# Shaping a nanobody against a phage head-tail connector protein

The target is a phage gp6-like head-tail connector protein from Salinisphaera, possibly a single domain of it. The binder is a 124-residue nanobody, and the site it covers is mostly helical.

Target sequence: MAEIITAEEAKEHLRLDDDDTAWLTMALPPVRNAIVLWCGSESRLHDADGDLHECVRLAALVELSRQYIQREGPQQKNQVDWFMQGYSLGPGATALLQPLRKPTVA

Starting nanobody: QVQLVESGGGLVQAGGSLKVSCAASGRGFTIWFMAWFRQAPGKEREFVSGIYRSGKTYYADSVKGRFTISRDNTKNTVSLQMDSLKPEDTAVYYCAAIAASPTGRGPLLLELYWGQGTQVTVSS

Predicted structure:
């Protein structure tokens, strides 16, 4: 499976320290899964040239930022939400992903 | 903190054109993405168009070929040129940005910012 972003890349980009690597390793799989589900399929993550859409990589970073902010506050149960039925992407990630979402037909 | 200010909204006849602009202000921030969303009364806010720091653009299917997003690299300003306007384009148009700013210590986190919105009304 192609990764959207590695834990090392996310750490460098967000300027997190080495103590955050374990957290990133736990956070990336559910974030990746939520992005794939939002878009509808893994194939939608890449453009016609086979390159990852910029919105996908940025959406992962934005969602990791949101989860990082919430990890230590009174909202610590958000990390439990990753493994529970209630987890969904936040508004920053979904704003970035809108162009890739499969149109809904009613 | 990043502040977004929209301008350029108004009333226009169907088939006409209008340009909306959004300026980002603040200190020590990097903007990764700027976009336009719109919200008509009783409807959910929807994506219209976005432009990335790289210059890559995206458009909703409903506006492709009629709307053009552009960016002034020197002023952190994004504009949306709206041509061939239809009554269904009537909405409040919101500027949005994904930006990071240094906090001195700690991480460089990416956050979503919204402007206050500008009304676009297309009469039939």
């Amino acid at each position: 499976m192609a990764e959207i972003i590695t834990a090392e890349e996310a750490k460098e980009h967000l300027r997190l320290d080495d103590d955050d690597t374990a957290w990133l390793t736990m956070a990336l799989p559910p974030v990746r899964n939520a992005i794939v589900l939002w878009c509808g399929s893994e194939s939608r993550l890449h453009d016609a040239d086979g390159d990852l859409h910029e919105c996908v990589r940025l959406a992962a970073l934005v969602e990791l930022s949101r989860q990082y902010i919430q990890r230590e506050g009174p909202q610590q149960k958000n990390q439990v939400d990753w493994f529970m039925q209630g987890y969904s992407l936040g508004p920053g990630a979904t704003a970035l992903l809108q162009p890739l979402r499969k149109p809904t037909v009613a | 903190q990043v502040q977004l200010v929209e301008s350029g909204g108004g009333l226009v006849q169907a088939g006409g054109s209008l340009k909306v602009s959004c300026a980002a202000s603040g200190r020590g921030f990097t903007i990764w993405f700027m976009a336009w969303f719109r919200q008509a009364p009783g409807k959910e806010r929807e994506f219209v168009s976005g432009i990335y720091r790289s210059g890559k653009t995206y458009y909703a299917d409903s506006v492709k070929g009629r709307f053009t997003i552009s960016r002034d690299n020197t002023k952190n300003t994004v504009s949306l040129q709206m041509d061939s306007l239809k009554p269904e384009d009537t909405a409040v148009y919101y500027c949005a940005a994904i930006a990071a700013s240094p906090t001195g210590r700690g991480p460089l986190l990416l956050e979503l910012y919204w402007g206050q919105g500008t009304q676009v009304t297309v009469s039939s």

Numbering runs sequentially along each chain and follows no antibody scheme. All structures and binding changes here come from computational prediction, and none has been measured.

At the start, the binder's first two variable loops, CDR1 and CDR2, lie around target E54, L58 and L96. Its long CDR3 covers target L61 to I69 and reaches L14 to L16, while its framework meets target A95, Q98 and P99. Each mutant is made from the best design so far and compared with it.

## I to L at position 31, W to F at position 32

This mutant's predicted affinity is higher than that of the starting design. Binder W32 rests on target L58, whereas F32 reaches both L58 and L61, suggesting that the smaller ring fits this hydrophobic patch better. Position 31 has no steady contact either way, but the two effects cannot be separated. Both replacements are carried forward.

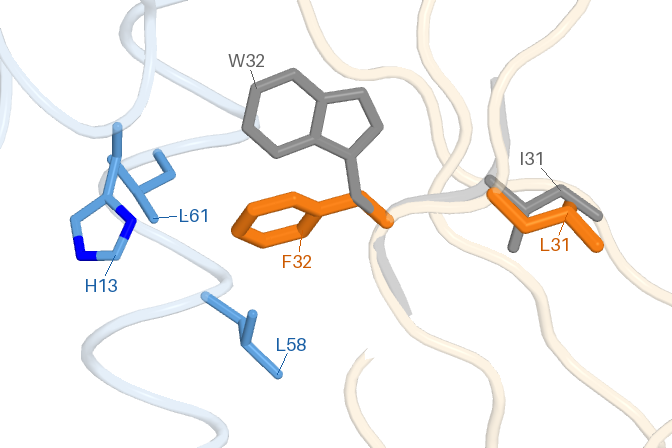
W to F at position 32 and I to L at position 31 near target H13, L58 and L61, with old side chains gray, new ones orange and target residues blue. Dashes in these pictures mark polar contacts in a single prediction; the description keeps to bonds found in a majority of the models.

## L to K at position 108, L to Y at position 112

Carrying these replacements, the binder is predicted to bind worse, so neither is kept. Binder K108 retains the backbone hydrogen bond with target L14, but stops packing against it and puts a positive charge near target R15. Binder Y112 adds target A95 to the leucine's contacts with G92 and L96. Charge repulsion is a plausible cause, though the bulkier tyrosine may contribute.

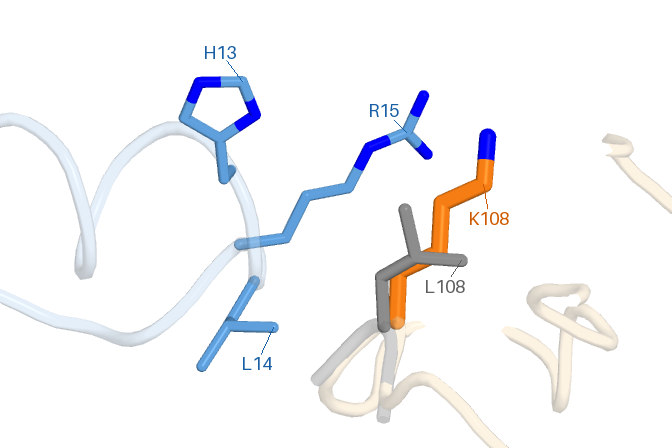
L to K at position 108, with target H13, L14 and R15.

## G to S at position 104

Modelled with the target, the serine mutant seems about as good a binder as the best design so far. Neither residue makes steady contact with the target, and the loop apparently tolerates a small side chain here. Glycine stays.

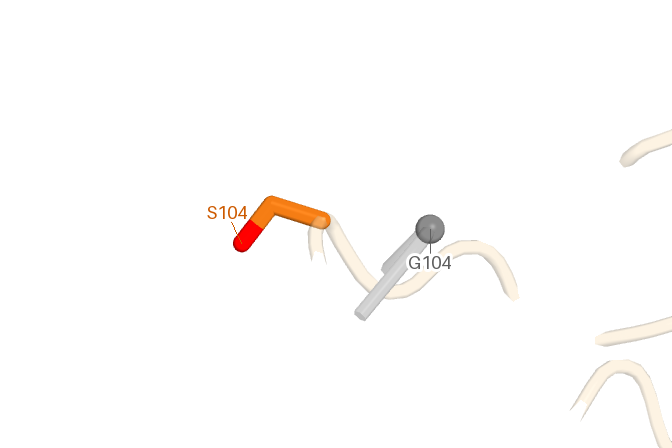
G to S at position 104, with no target residue close enough to draw.

## I to Q at position 98

In the glutamine mutant, predicted binding is greatly diminished. Binder I98 sits against target L58, V62 and L96, all hydrophobic. The mutant cannot be placed reliably, so its contacts are unknown. Burying a polar amide among side chains that cannot hydrogen-bond to it is probably costly. Isoleucine stays.

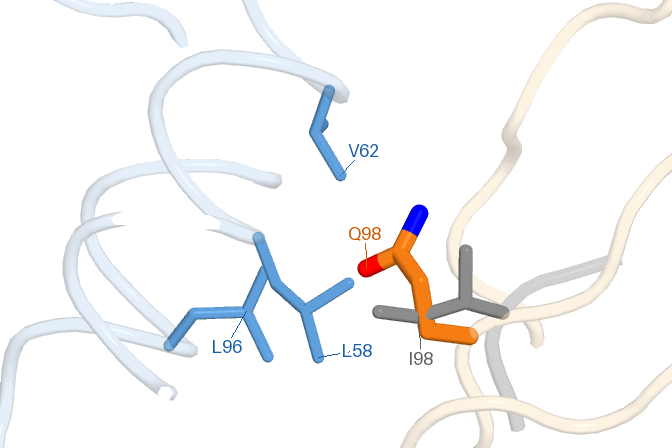
I to Q at position 98, with target L58, V62 and L96.

## E to G at position 111

Once glycine is introduced, the modelled interaction is severely undermined. Binder E111 only grazes target I69, yet without it no dependable binding arrangement emerges. Direct contacts do not explain this. Glycine's flexibility may unsettle the neighbouring CDR3 residues, and the replacement is dropped.

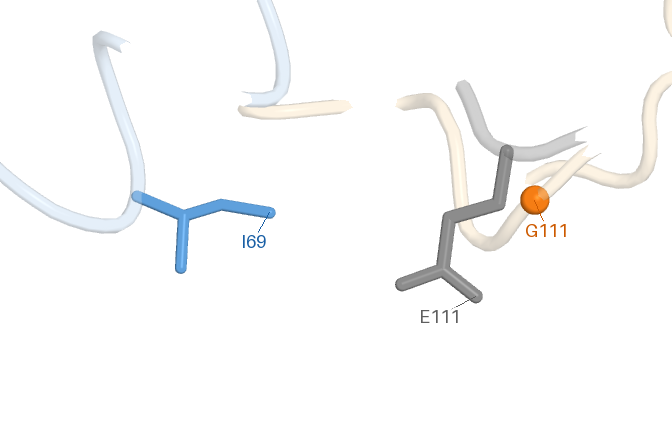
E to G at position 111, with target I69.

## L to V at position 110

The expected effect of valine on affinity is strongly detrimental. Like leucine, it touches target L14 and hydrogen-bonds through its backbone to target S65, and it also packs against that serine. Next door, however, binder L109 loses its contacts with target S65 and Y68. Valine is shorter and branches next to the backbone, which may disturb how the loop sits. Leucine stays.

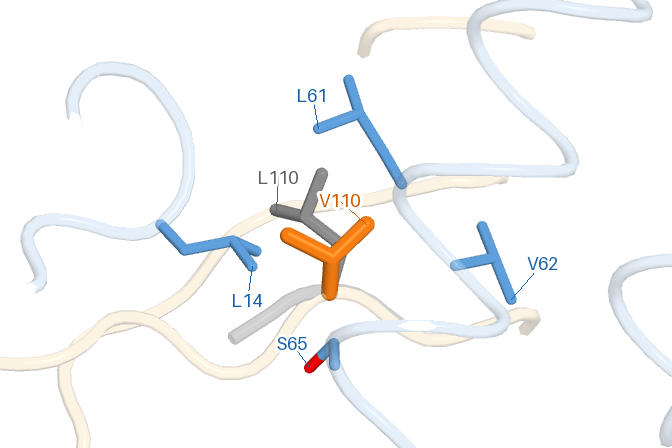
L to V at position 110, with target L14, L61, V62 and S65.

## L to Q at position 108

Compared with the best design so far, this mutant has a higher predicted affinity. Binder Q108 gives up packing against target L14, but keeps the backbone hydrogen bond to it and the contact with target R15. Elsewhere, binder R45 gains a hydrogen bond to the backbone of target A95. A neutral, polar side chain may suit the surroundings of target R15 better than leucine or lysine. Q108 is carried forward.

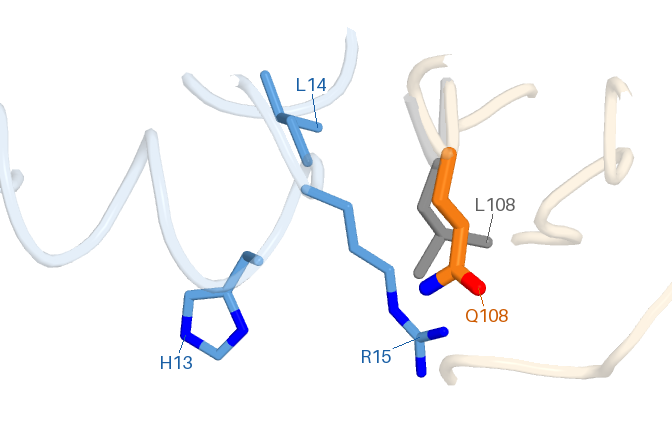
L to Q at position 108, with target H13, L14 and R15.

## P to L at position 107, L to I at position 110

With this pair, the binder is expected to bind far worse. Binder L107 keeps proline's contact with target Y68 but loses L16. Binder I110 adds packing against target V62 and S65, yet binder F32 leaves target L58 and binder L109 leaves S65. Isoleucine branches like valine and may disturb the loop similarly, although position 107 could also be responsible. Neither replacement is kept.

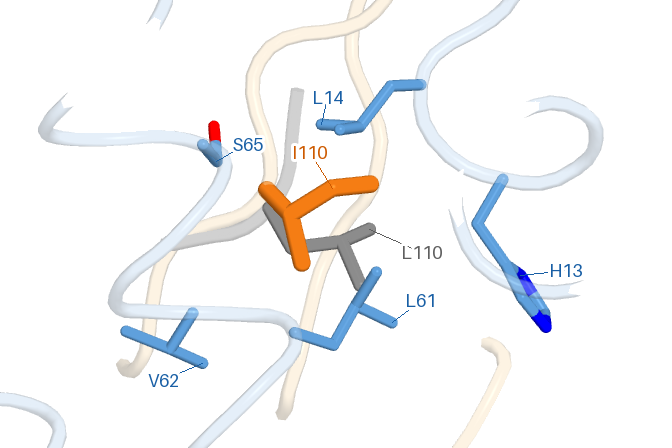
L to I at position 110, with target H13, L14, L61, V62 and S65.

## Y to R at position 52, L to A at position 112

This mutant is modelled as a far weaker binder and is set aside. Binder Y52 hydrogen-bonds to target E54 and lies against E54 and L58, while binder L112 covers target G92 and L96. The mutant has no trustworthy placement, so a salt bridge from arginine to E54 cannot be assumed. Lost hydrophobic surface at either position might account for the result.

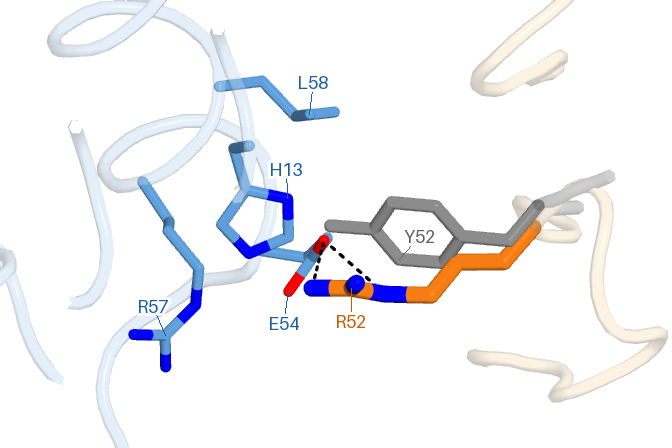
Y to R at position 52, with target H13, E54, R57 and L58.

## F to H at position 32, L to F at position 110

Predicted binding is diminished in this mutant. Binder F110 spreads beyond target L14 and L61 to H13, L58 and V62. Meanwhile binder H32 holds only target L58, losing H13 and L61, and framework contacts rearrange. Histidine may be too polar for this patch, or the new phenylalanine may crowd it. Both replacements are dropped.

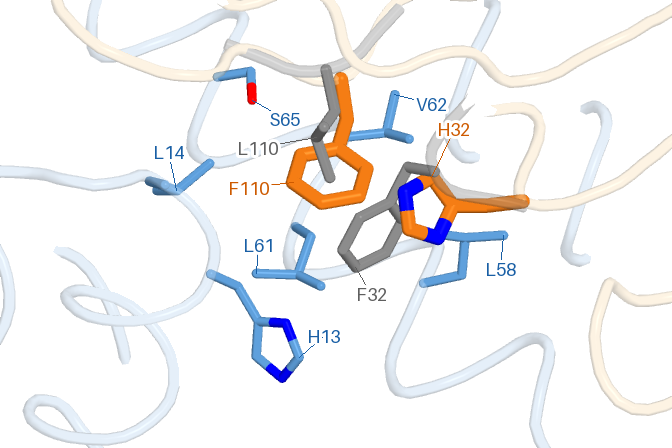
L to F at position 110 and F to H at position 32, with target H13, L14, L58, L61, V62 and S65.

## I to L at position 98

With leucine in place, the predicted interaction is greatly weakened. It touches the same target residues as isoleucine, L58, V62 and L96, but the binder shifts and its F32 loses target H13 and L61. Since both side chains are hydrophobic and equal in size, shape appears to matter here too. Isoleucine stays.

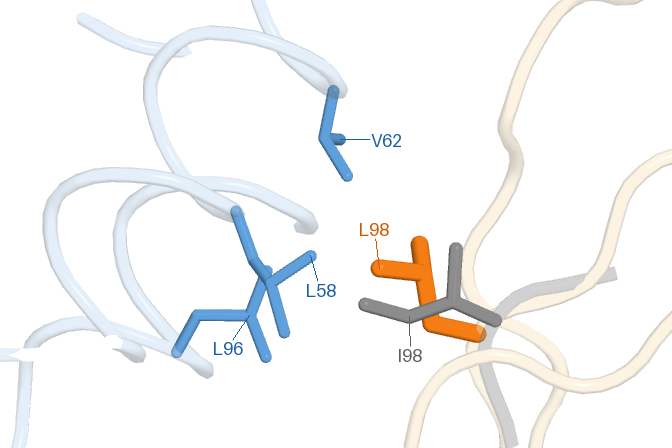
I to L at position 98, with target L58, V62 and L96.

## F to I at position 33, Y to I at position 52

Little effect on affinity is expected from this pair. The binder shifts, and its I33 adds target H13 and V62 to the contact with L58. Binder I52 trades target E54 and L58 for H13 and L61, while binder F32 loses L58 and L61. New packing may offset these losses, including the hydrogen bond to E54. The best design so far is unchanged.

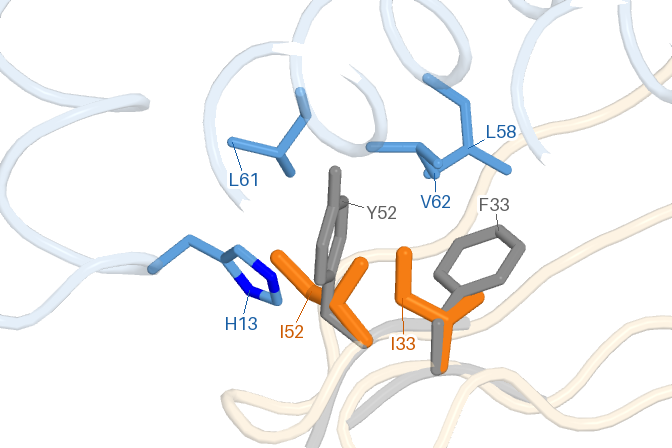
Y to I at position 52 and F to I at position 33, with target H13, L58, L61 and V62.

## Y to D at position 52

The aspartate mutant's computed affinity is lower than that of the best design so far. Binder D52 still touches target E54, but loses tyrosine's hydrogen bond to it and the packing against target L58, and the binder shifts. A short acidic side chain probably suits neither the glutamate nor the leucine. Tyrosine stays.

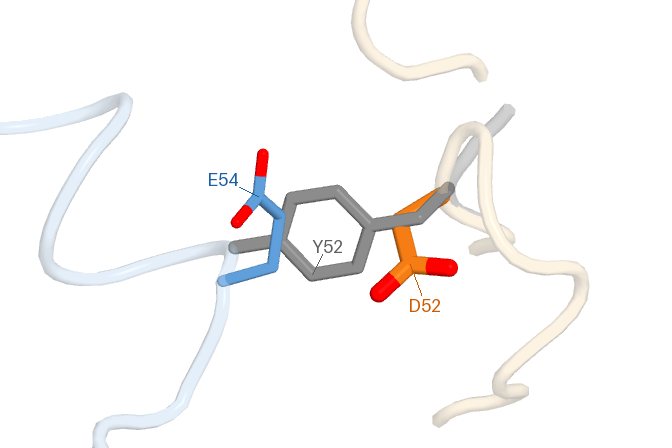
Y to D at position 52, with target E54.

## P to G at position 107

Carrying glycine here, the binder is predicted to bind better. Proline rests against target L16 and Y68, whereas glycine only brushes L14, R15 and L16. Binder L109 also loses target Y68, but binder T103 now meets target I69, binder R105 hydrogen-bonds to that residue's backbone, and binder F37 gains target C55. Glycine's small size and flexibility may let CDR3 settle more favorably. G107 is carried forward.

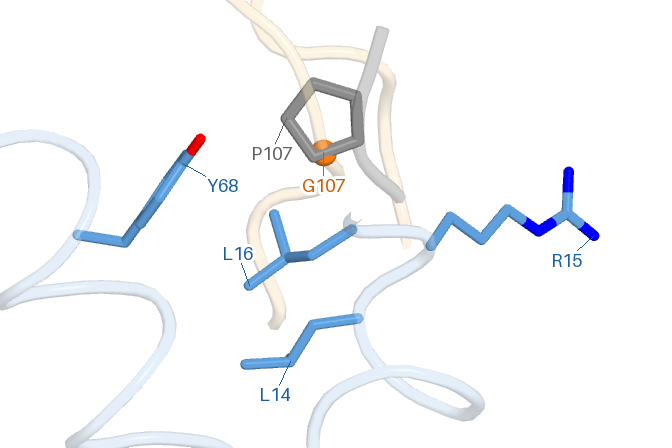
P to G at position 107, with target L14, R15, L16 and Y68.

## R to L at position 105

In the modelled complex, the leucine mutant seems much the same as a binder. Arginine's hydrogen bond to the backbone of target I69 disappears, and leucine merely skims target Y68, I69 and R71. That bond therefore seems unlikely to explain the benefit of G107 by itself. Arginine stays.

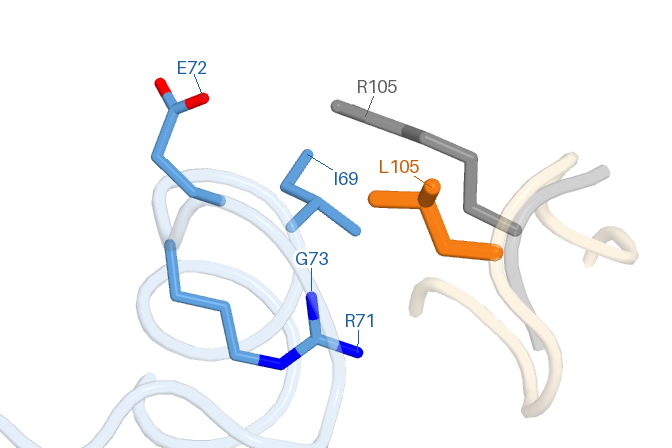
R to L at position 105, with target I69, R71, E72 and G73.

## F to H at position 32, G to D at position 107

This mutant's predicted binding is sharply diminished. Binder H32 hydrogen-bonds to target H13 but leaves L58 and L61. Binder D107 gains packing against target L16, while binder T103 and R105 lose target I69 and binder L110 loses target V62. Reduced hydrophobic contact, a reshaped CDR3 or both could be responsible. Neither replacement is kept.

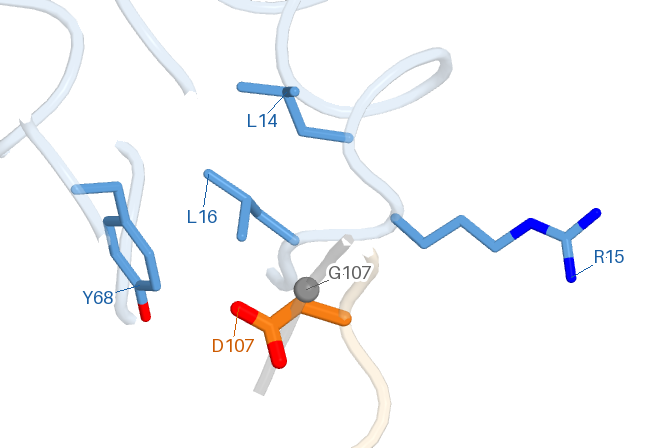
G to D at position 107, with target L14, R15, L16 and Y68.

## Y to V at position 58

Once valine is introduced, the predicted interaction is roughly preserved. Both binder Y58 and V58 lie against target E54, suggesting that this contact does not need an aromatic ring. Tyrosine stays.

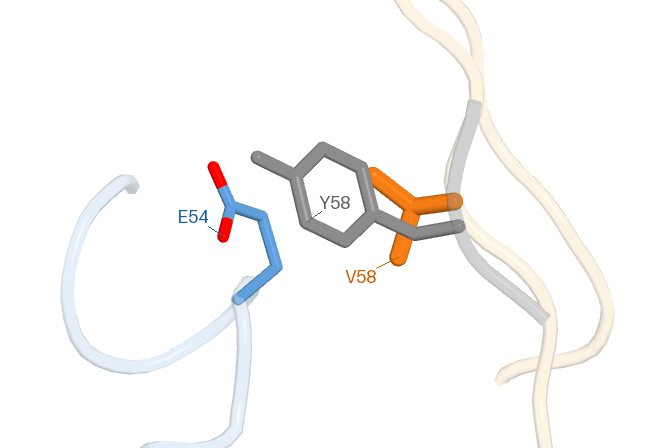
Y to V at position 58, with target E54.

## The overall best design

The best design carries I to L at position 31, W to F at position 32, P to G at position 107 and L to Q at position 108. It is predicted to bind far better than the starting nanobody, and its interface is modelled with confidence.

Final sequence: QVQLVESGGGLVQAGGSLKVSCAASGRGFTLFFMAWFRQAPGKEREFVSGIYRSGKTYYADSVKGRFTISRDNTKNTVSLQMDSLKPEDTAVYYCAAIAASPTGRGGQLLELYWGQGTQVTVSS

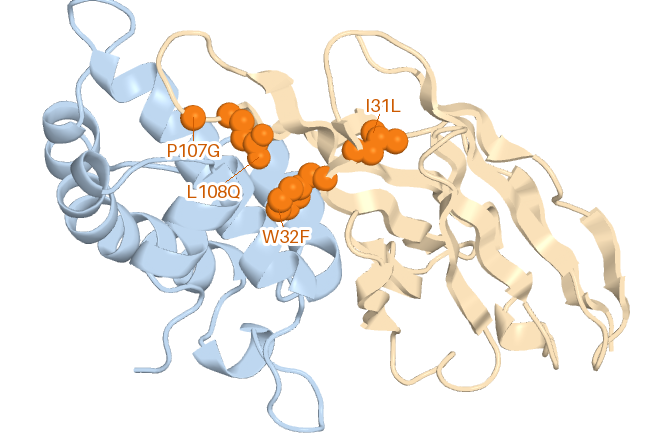
The final complex, with the target pale blue, the binder pale orange and side chains that differ from the start as orange spheres.

## What this target wants from a binder

The predictions favor well-fitted hydrophobic side chains over target L14, L58, L61, V62 and L96. On the binder, that means isoleucine at 98 and leucine at 110, where even close relatives fare badly. Phenylalanine at 32 also appears suitable, although it is never changed alone.

Near target R15, they favor neutral glutamine at binder position 108, preceded by glycine at 107. The backbones of binder residues 108 and 110 hydrogen-bond to target L14 and S65, respectively. Binder Y52 suits target E54 and L58, though isoleucines at both 33 and 52 do about as well. Binder positions 58, 104 and 105 each tolerate the one replacement tried.

The predictions argue against glutamine or leucine at binder position 98, valine at 110, aspartate at 52 and glycine at 111. Evidence against histidine at 32 and a positive charge at 108 is weaker, because it comes only from paired replacements. Overall, they favor side chains that fit without disturbing their neighbours over those that simply touch more of the target.